Fitting a helical minibinder to diphthamide biosynthesis protein 3

The surface this binder covers on diphthamide biosynthesis protein 3, a small eukaryotic protein, is part charged and part oily. A run of acidic residues near the N-terminus lies beside a patch of aromatic and aliphatic side chains, drawn from both strands and short helices. All effects on binding described here, like the structures behind them, are computer predictions and have not been measured.

The target sequence is: MSYDEVEIEDMQWNEDLKAFTYSCPCGDLFQITLEELKAGEDIAHCPSCTLYISVIYDPADFQDTEPKPPDIVPPMEPPTAVA

The starting binder, 94 residues long, is: SNEDALIRRILMEIIREGRRMLENGEVKEEDLYEVLAAKVDEKMGGKVDLKRAIKQAKAIAEEEEDERMRRVIKIAIKAARRVRIKMILEKANN

Folding the sequences together gives this model.
């Protein structure tokens, strides 16, 4: 159904658009904005044609609050709670 | 390329340490992600191109035949992806 499935690390970040972009065969760019990613969208649309791609990413990467406890295992050294 | 060599060296250090921590019981597998993300952020963030680092890590994972090592490498890939996205978000927004 989609034109392609693209991993987000293969997309280009555009700071002016606040969006990840990827080349569309029509000559324009598929776009998915930061807002769309935070809302859980995974479709990047082309503004010039009807093509779209599925964006593969981990939605947790765009969450503000992640449950990243340092992990309950207090072995000895690895404090996973970095920061 | 000098950056590619540096990336590979740092990646392998992170991957080997992650595997060692799992095997010694210092970290559970579900928590390795956060540990590796912290190491990637510290050792690679702002120092090398994380997009290239992720690409190299994928290639290393394809060549790796040891199942446990491959799992660690895949977790490191996820960690590097998250770090890259966090850096983008910090620049894009504040």
């Amino acid at each position: 159904m989609s034109y392609d499935e693209v991993e987000i690390e293969d997309m280009q970040w555009n700071e002016d658009l606040k969006a990840f972009t990827y080349s569309c065969p029509c000559g324009d760019l598929f776009q998915i904005t930061l807002e769309e990613l935070k809302a859980g969208e995974d479709i990047a649309h082309c503004p010039s044609c009807t093509l779209y791609i599925s964006v593969i990413y981990d939605p947790a990467d765009f969450q503000d609050t992640e449950p990243k406890p340092p992990d309950i295992v207090p072995p000895m050294e690895p404090p996973t709670a970095v920061a | 390329s000098n950056e590619d060599a540096l990336i590979r060296r740092i990646l392998m250090e992170i991957i080997r340490e992650g595997r060692r921590m799992l095997e010694n019981g210092e970290v559970k597998e579900e928590d390795l992600y956060e540990v590796l993300a912290a190491k990637v952020d510290e050792k690679m963030g702002g120092k090398v191109d994380l997009k290239r680092a992720i690409k190299q890590a994928k290639a290393i994972a394809e060549e790796e035949e040891d199942e446990r090592m491959r799992r660690v490498i895949k977790i490191a890939i996820k960690a590097a992806r998250r770090v890259r996205i966090k850096m983008i978000l910090e620049k894009a927004n504040n």

At the outset, the binder's third and fourth helices make the contacts. On helix 3, K58 forms salt bridges with the target's E7 and E9, while K51 and I54 rest against the same acidic stretch. Helix 4 adds a salt bridge from R81 to target E9, then lays I85 against target D61 and F62, I88 against target W13 and F20, and L89 against target L34 and F62. The binder's R84 and A92 make hydrogen bonds involving the backbone, with target M11 and K18 respectively.

Each round mutates the binder and compares the result with the reference, the best design up to that point.

Round 1 tries A38W, which is computed to be favorable. The alanine, on helix 2, has no consistent contact with the target, whereas the tryptophan lies against P69 and P70 in the target's proline-rich tail. Proline rings sit well on a flat aromatic face, a likely source of the gain. The pose also shifts: binder V35 meets target P70, binder R82 meets target P67, and binder R84 loses its hydrogen bond. The W38 design becomes the reference.

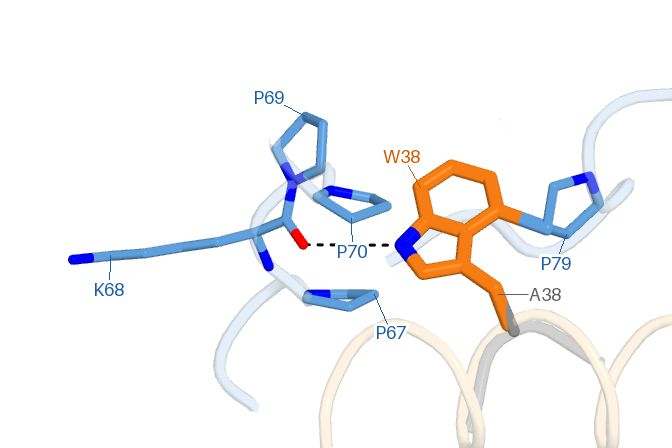
A38W near target P67 to P70 and P79, with the old binder laid onto the new pose, the old side chain in gray, the new one in orange and target residues in blue. In every panel, a dashed line is a polar contact in that particular model; the description keeps to bonds found in a majority of the models.

In round 2, the pair E26D/E34Q is computed to be unfavorable. Binder E26, in a loop, only grazes target I72, and the shorter aspartate loses even that. On helix 2, Q34 sits more closely against target K68 than the glutamate does, but gives up a negative charge beside that lysine. Binder W38 also slips off target P69, and new contacts from binder K91 and A92 do not make up the difference. The cost cannot be assigned to either mutation alone, and both are dropped.

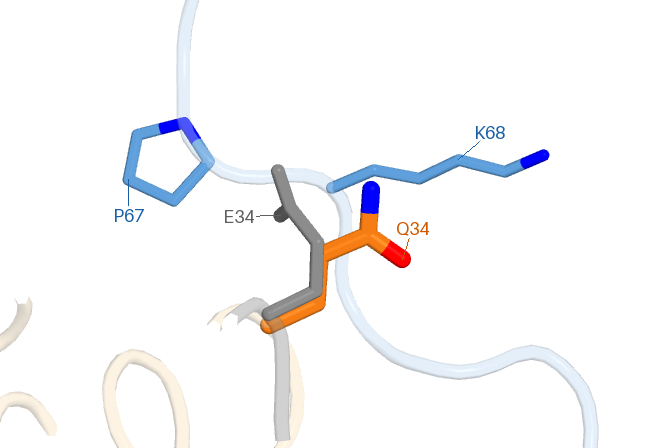
E34Q, shown with the target's P67 and K68.

Round 3 brings D41I/I85K, computed to be strongly unfavorable. The variant cannot be placed on the target with confidence, so there are no new contacts to read. Binder D41, on helix 2, has no regular partner in the reference, while I85 lies against target D61 and F62. Burying a lysine's charge beside a phenylalanine could be costly, though the accompanying mutation leaves the cause open. Neither is kept.

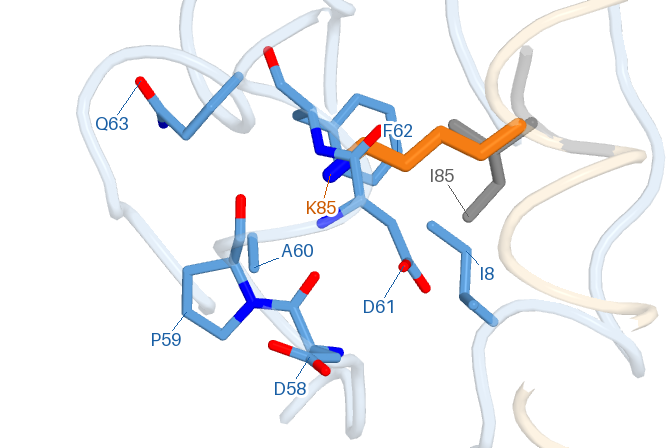
I85K among target I8 and D58 to Q63, with the variant laid onto the earlier design's pose.

For E42M in round 4, the computed effect is favorable. Neither glutamate nor methionine at this helix 2 position keeps in contact with the target. The differences appear next door, where binder E34 settles against target K68, and binder W38 and D41 both reach target P67. The methionine may help indirectly by changing how helix 2 presents itself to the tail. M42 joins the reference.

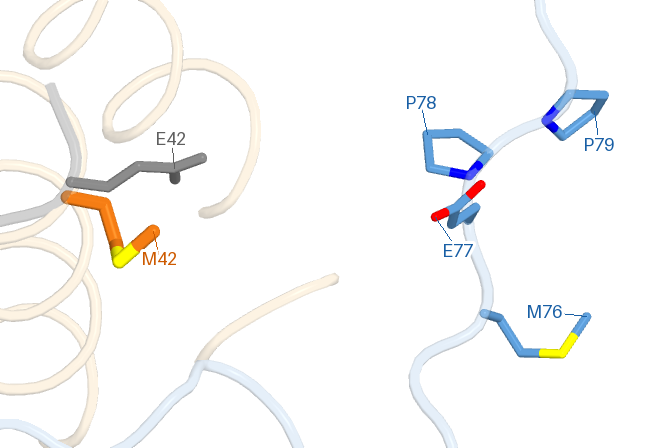
E42M, with target M76, E77, P78 and P79.

Round 5 tests I10E, and it is computed to be neutral. This helix 1 position is away from the target with either side chain. Binder D41 lets go of target P67, and a hydrogen bond from binder R82 to the backbone of target T65 disappears, at no evident cost. The reference keeps I10.

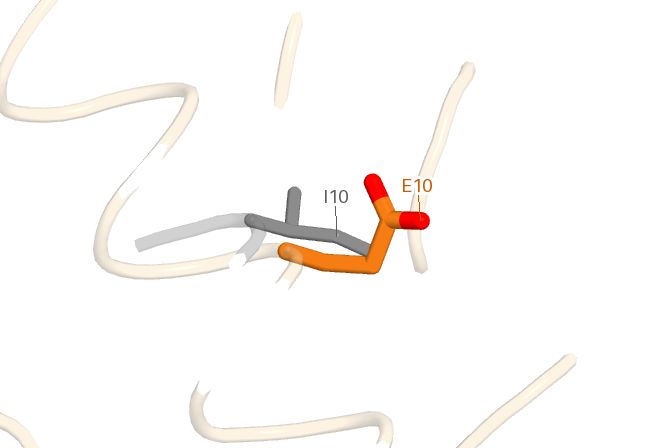
I10E, with no target residue close enough to be drawn.

L89Y/E90D, in round 6, is computed to be highly unfavorable, and no reliable binding mode emerges. In the reference, L89 fits against target L34 and F62, and its helix 4 neighbor E90 lies near the like-charged target E66. Tyrosine may be too bulky and polar for the leucine's place, while aspartate retains the negative charge. Their separate effects are unknown, and the pair is discarded.

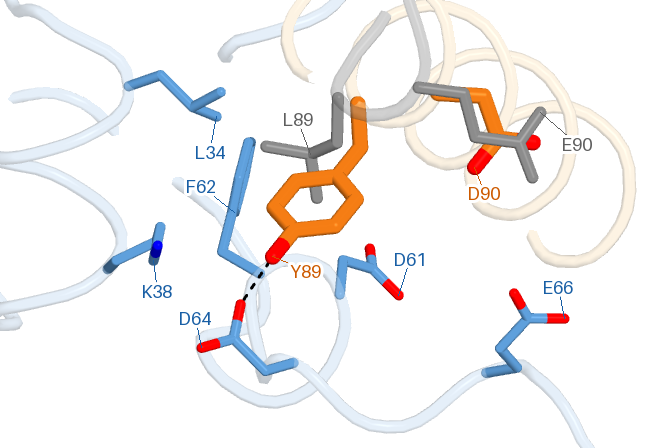
L89Y/E90D, with target L34, K38, D61, F62, D64 and E66.

With K91R in round 7, the computed outcome is essentially unchanged. Lysine and arginine both merely brush target E15 from helix 4, so one positive side chain seems as good as the other. A few contacts lapse elsewhere, including a salt bridge between binder K86 and target E66, without a clear penalty. K91 stays.

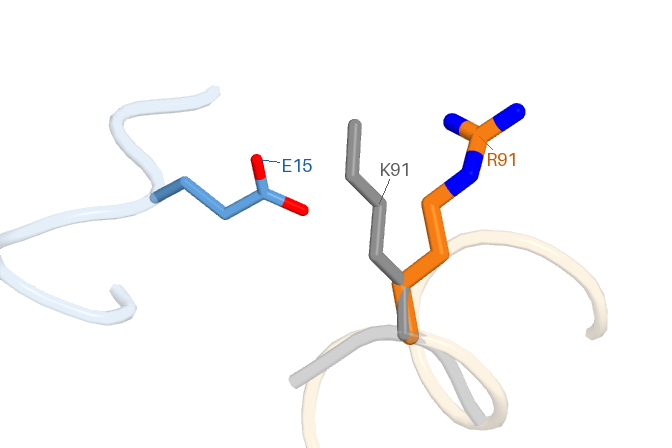
K91R beside the target's E15.

Round 8 reverses a charge with E65K, also computed to be neutral. The position is in a binder loop, and neither residue engages the target. Binder R82 again loses its hydrogen bond to target T65, which suggests that this bond by itself counts for little. The reference is unchanged.

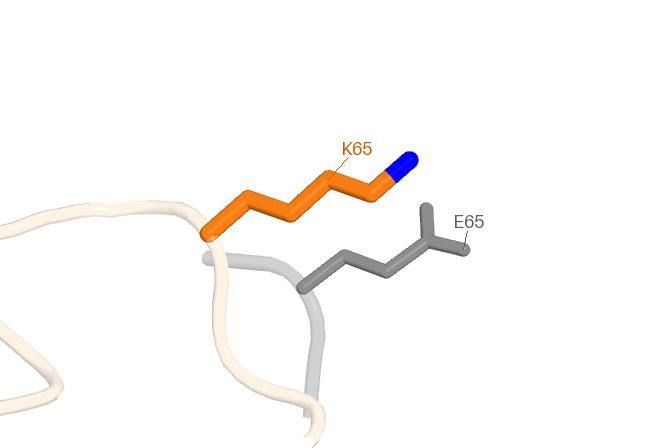
E65K, with no target residue near enough to appear.

The mutation in round 9 is I85L, and it is computed to be very unfavorable. Isoleucine rests against target D61 and F62; with leucine, the complex has no dependable predicted arrangement. The two side chains have the same size and similar hydrophobicity, but isoleucine branches one carbon closer to the backbone. Shape therefore appears to matter here, and being oily is not enough. I85 is retained.

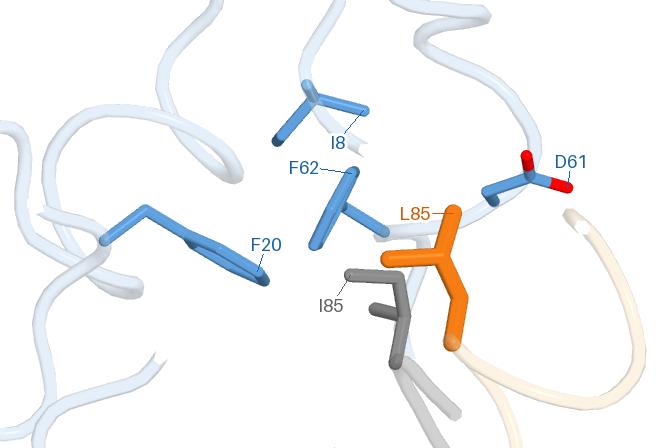
I85L, with target I8, F20, D61 and F62.

Round 10 makes the opposite exchange one turn along helix 4, L89I, which is computed to be favorable. Isoleucine touches the same target residues as leucine, L34 and F62, and the only loss is binder R82's hydrogen bond to target T65. The contacts do not explain the gain, though the different branching may give a snugger fit. I89 is carried forward.

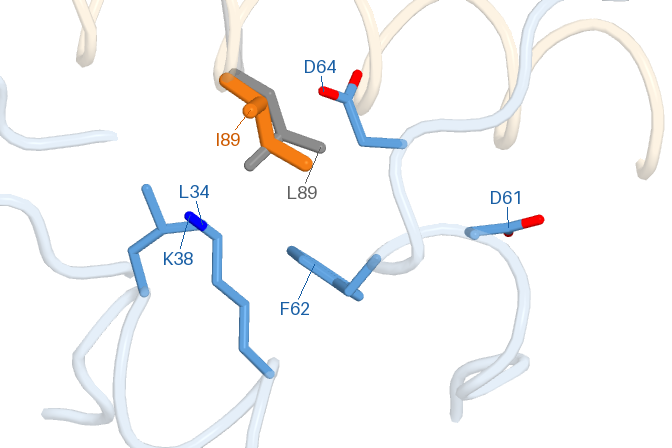
L89I, with target L34, K38, D61, F62 and D64.

K78R is computed to make no real difference in round 11. The lysine, on helix 4, has only a glancing contact with target D58, and the arginine has no lasting one. Binder K51 and R82 gain hydrogen bonds to the backbone of target E9 and E66 respectively, while binder R81 loses a salt bridge to target E7. These changes may roughly cancel, and the reference keeps K78.

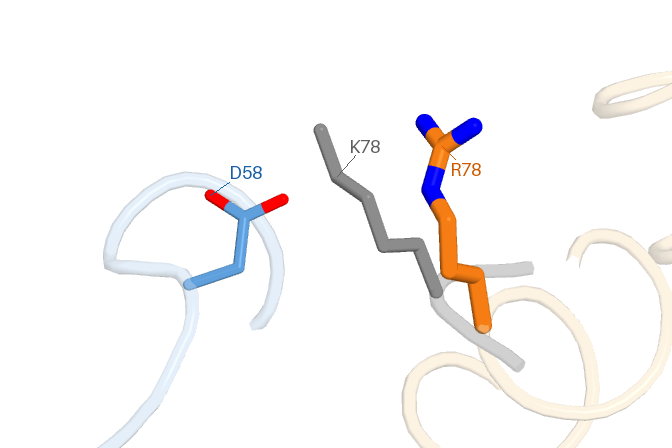
K78R near the target's D58.

In round 12 comes W38R, computed to be unfavorable. By now the tryptophan lies along the target's tail from P67 through P70, and arginine holds none of that stretch. Binder V35 and A37 lose their contacts with target prolines too. Like alanine, arginine fails to engage the tail, so the aromatic surface seems to matter more than reach alone. W38 remains.

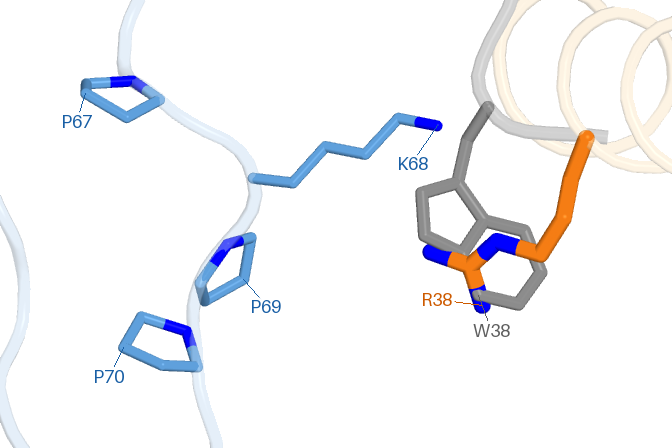
W38R, with target P67, K68, P69 and P70.

Round 13 combines K43R/R84Y, and the result is computed to be favorable. Position 43, on helix 2, stays out of contact with either residue. On helix 4, R84 only skims target I8, E9, M11 and F20, whereas Y84 sits firmly against F20. Binder I85 also reaches target I8 and binder K51 gains a hydrogen bond to the backbone of target M11, although binder R81 loses its salt bridge to target E7. An aromatic ring joining the hydrophobic patch is a plausible explanation, but neither mutation is tested alone. Both enter the reference.

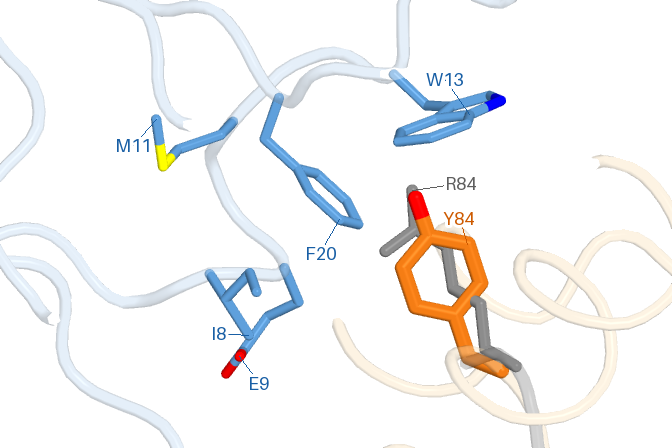
R84Y, with target I8, E9, M11, W13 and F20.

R82F follows in round 14 and is computed to be unfavorable. In the current reference, this helix 4 arginine lies against target D61 and P67 and once more hydrogen-bonds to the backbone of target T65. Phenylalanine keeps only the D61 contact. Helix 2 loosens as well: binder A37 and W38 leave target P67, and binder E34 loses a hydrogen bond to the backbone of target K68. A new contact between binder V35 and target V73 does not compensate, so R82 stays.

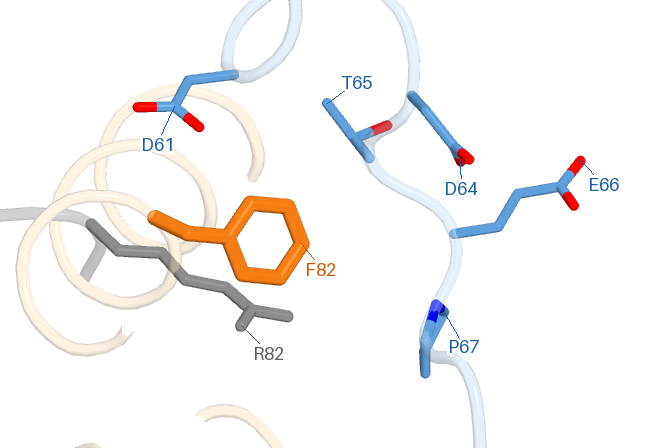
R82F, with target D61, D64, T65, E66 and P67.

Round 15 tries V27I, with a computed effect that is neutral. Neither side chain at this binder loop position holds on to the target, and the interface is otherwise the same. The extra carbon apparently has nothing to do, and V27 is kept.

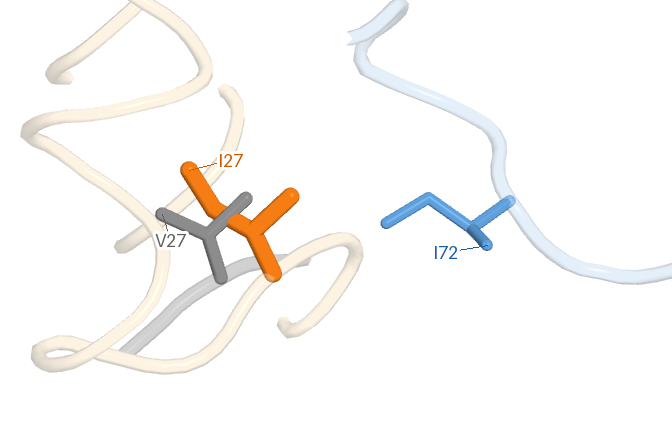
V27I, shown with the target's I72.

In round 16, R82Y is computed to be unfavorable. Tyrosine preserves the arginine's contacts with target D61 and P67, but not its hydrogen bond to target T65. As with phenylalanine, binder E34 loses its bond to target K68 and binder W38 leaves target P67. Since the T65 bond has lapsed harmlessly before, the likelier reading is that arginine's flexibility and positive charge suit this acidic stretch and help seat the tail against helix 2. The reference keeps R82.

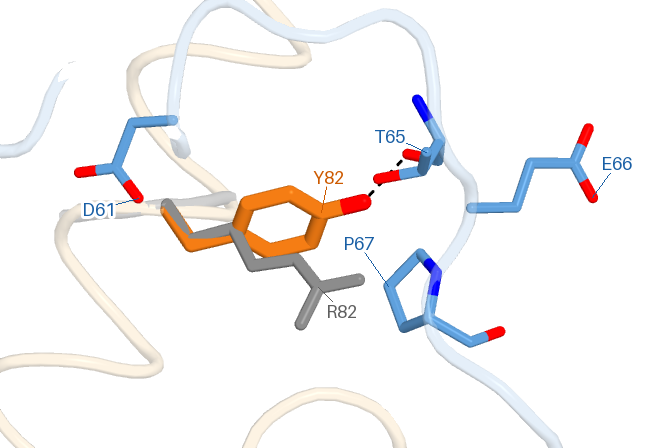
R82Y, with target D61, T65, E66 and P67.

Round 17 tests I89T, computed to be strongly unfavorable. The isoleucine touches target F62 in the current reference, and threonine touches both L34 and F62, so no lost contact accounts for the drop. Threonine branches as isoleucine does but is smaller and carries a hydroxyl, which is probably a poor match for these nonpolar neighbors. I89 is retained.

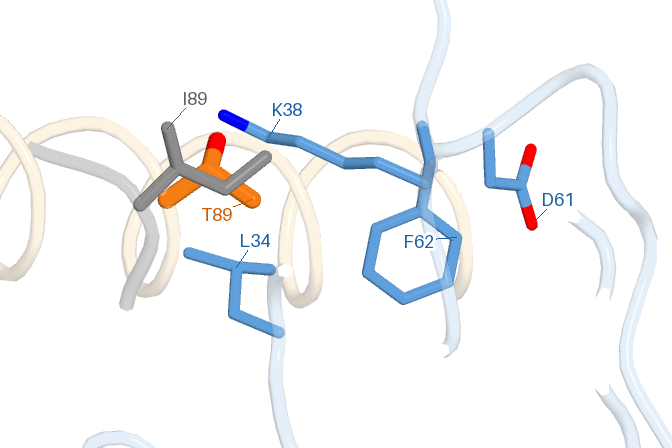
I89T, with target L34, K38, D61 and F62.

The best design overall is the one from round 13, carrying A38W/E42M/K43R/R84Y/L89I. It is computed to be far more favorable than the start, and its interface is predicted with confidence.

Its sequence is: SNEDALIRRILMEIIREGRRMLENGEVKEEDLYEVLAWKVDMRMGGKVDLKRAIKQAKAIAEEEEDERMRRVIKIAIKAARRVYIKMIIEKANN

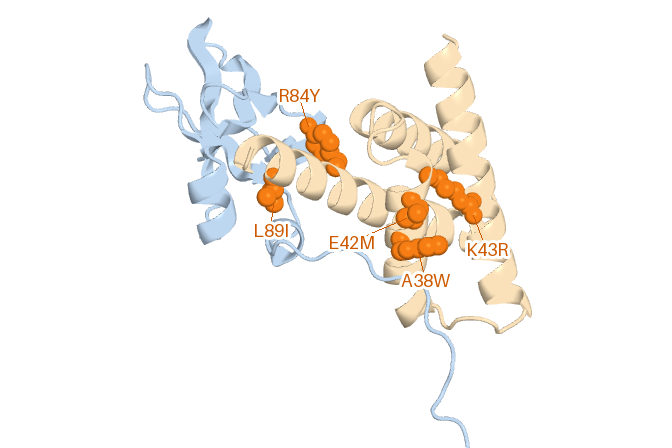
The whole final complex, with the target in pale blue, the binder in pale orange and the side chains that differ from the start as orange spheres.

The predictions favor a binder that covers the target's hydrophobic patch with closely fitted side chains from helix 4. That means isoleucine at binder position 85, against target I8, D61 and F62, and isoleucine at 89, against target F62. Binder I88, never varied, covers target W13 and F20. Binder Y84 also meets F20, though its benefit is seen only together with K43R. Along the target's acidic edge, the model keeps binder K58 paired with E7 and E9, and binder R81 with E9; these too are untested by mutation.

At the target's proline-rich tail, the predictions favor tryptophan at binder position 38, supported by arginine at 82 and, apparently indirectly, methionine at 42. They argue against leucine at 85, threonine at 89, arginine at 38 and phenylalanine or tyrosine at 82. Lysine at 85 and tyrosine at 89 are suspect as well, although each is seen only in a pair. The swaps tried at binder positions 10, 27, 65, 78 and 91, at or beyond the rim of the interface, offer little predicted gain.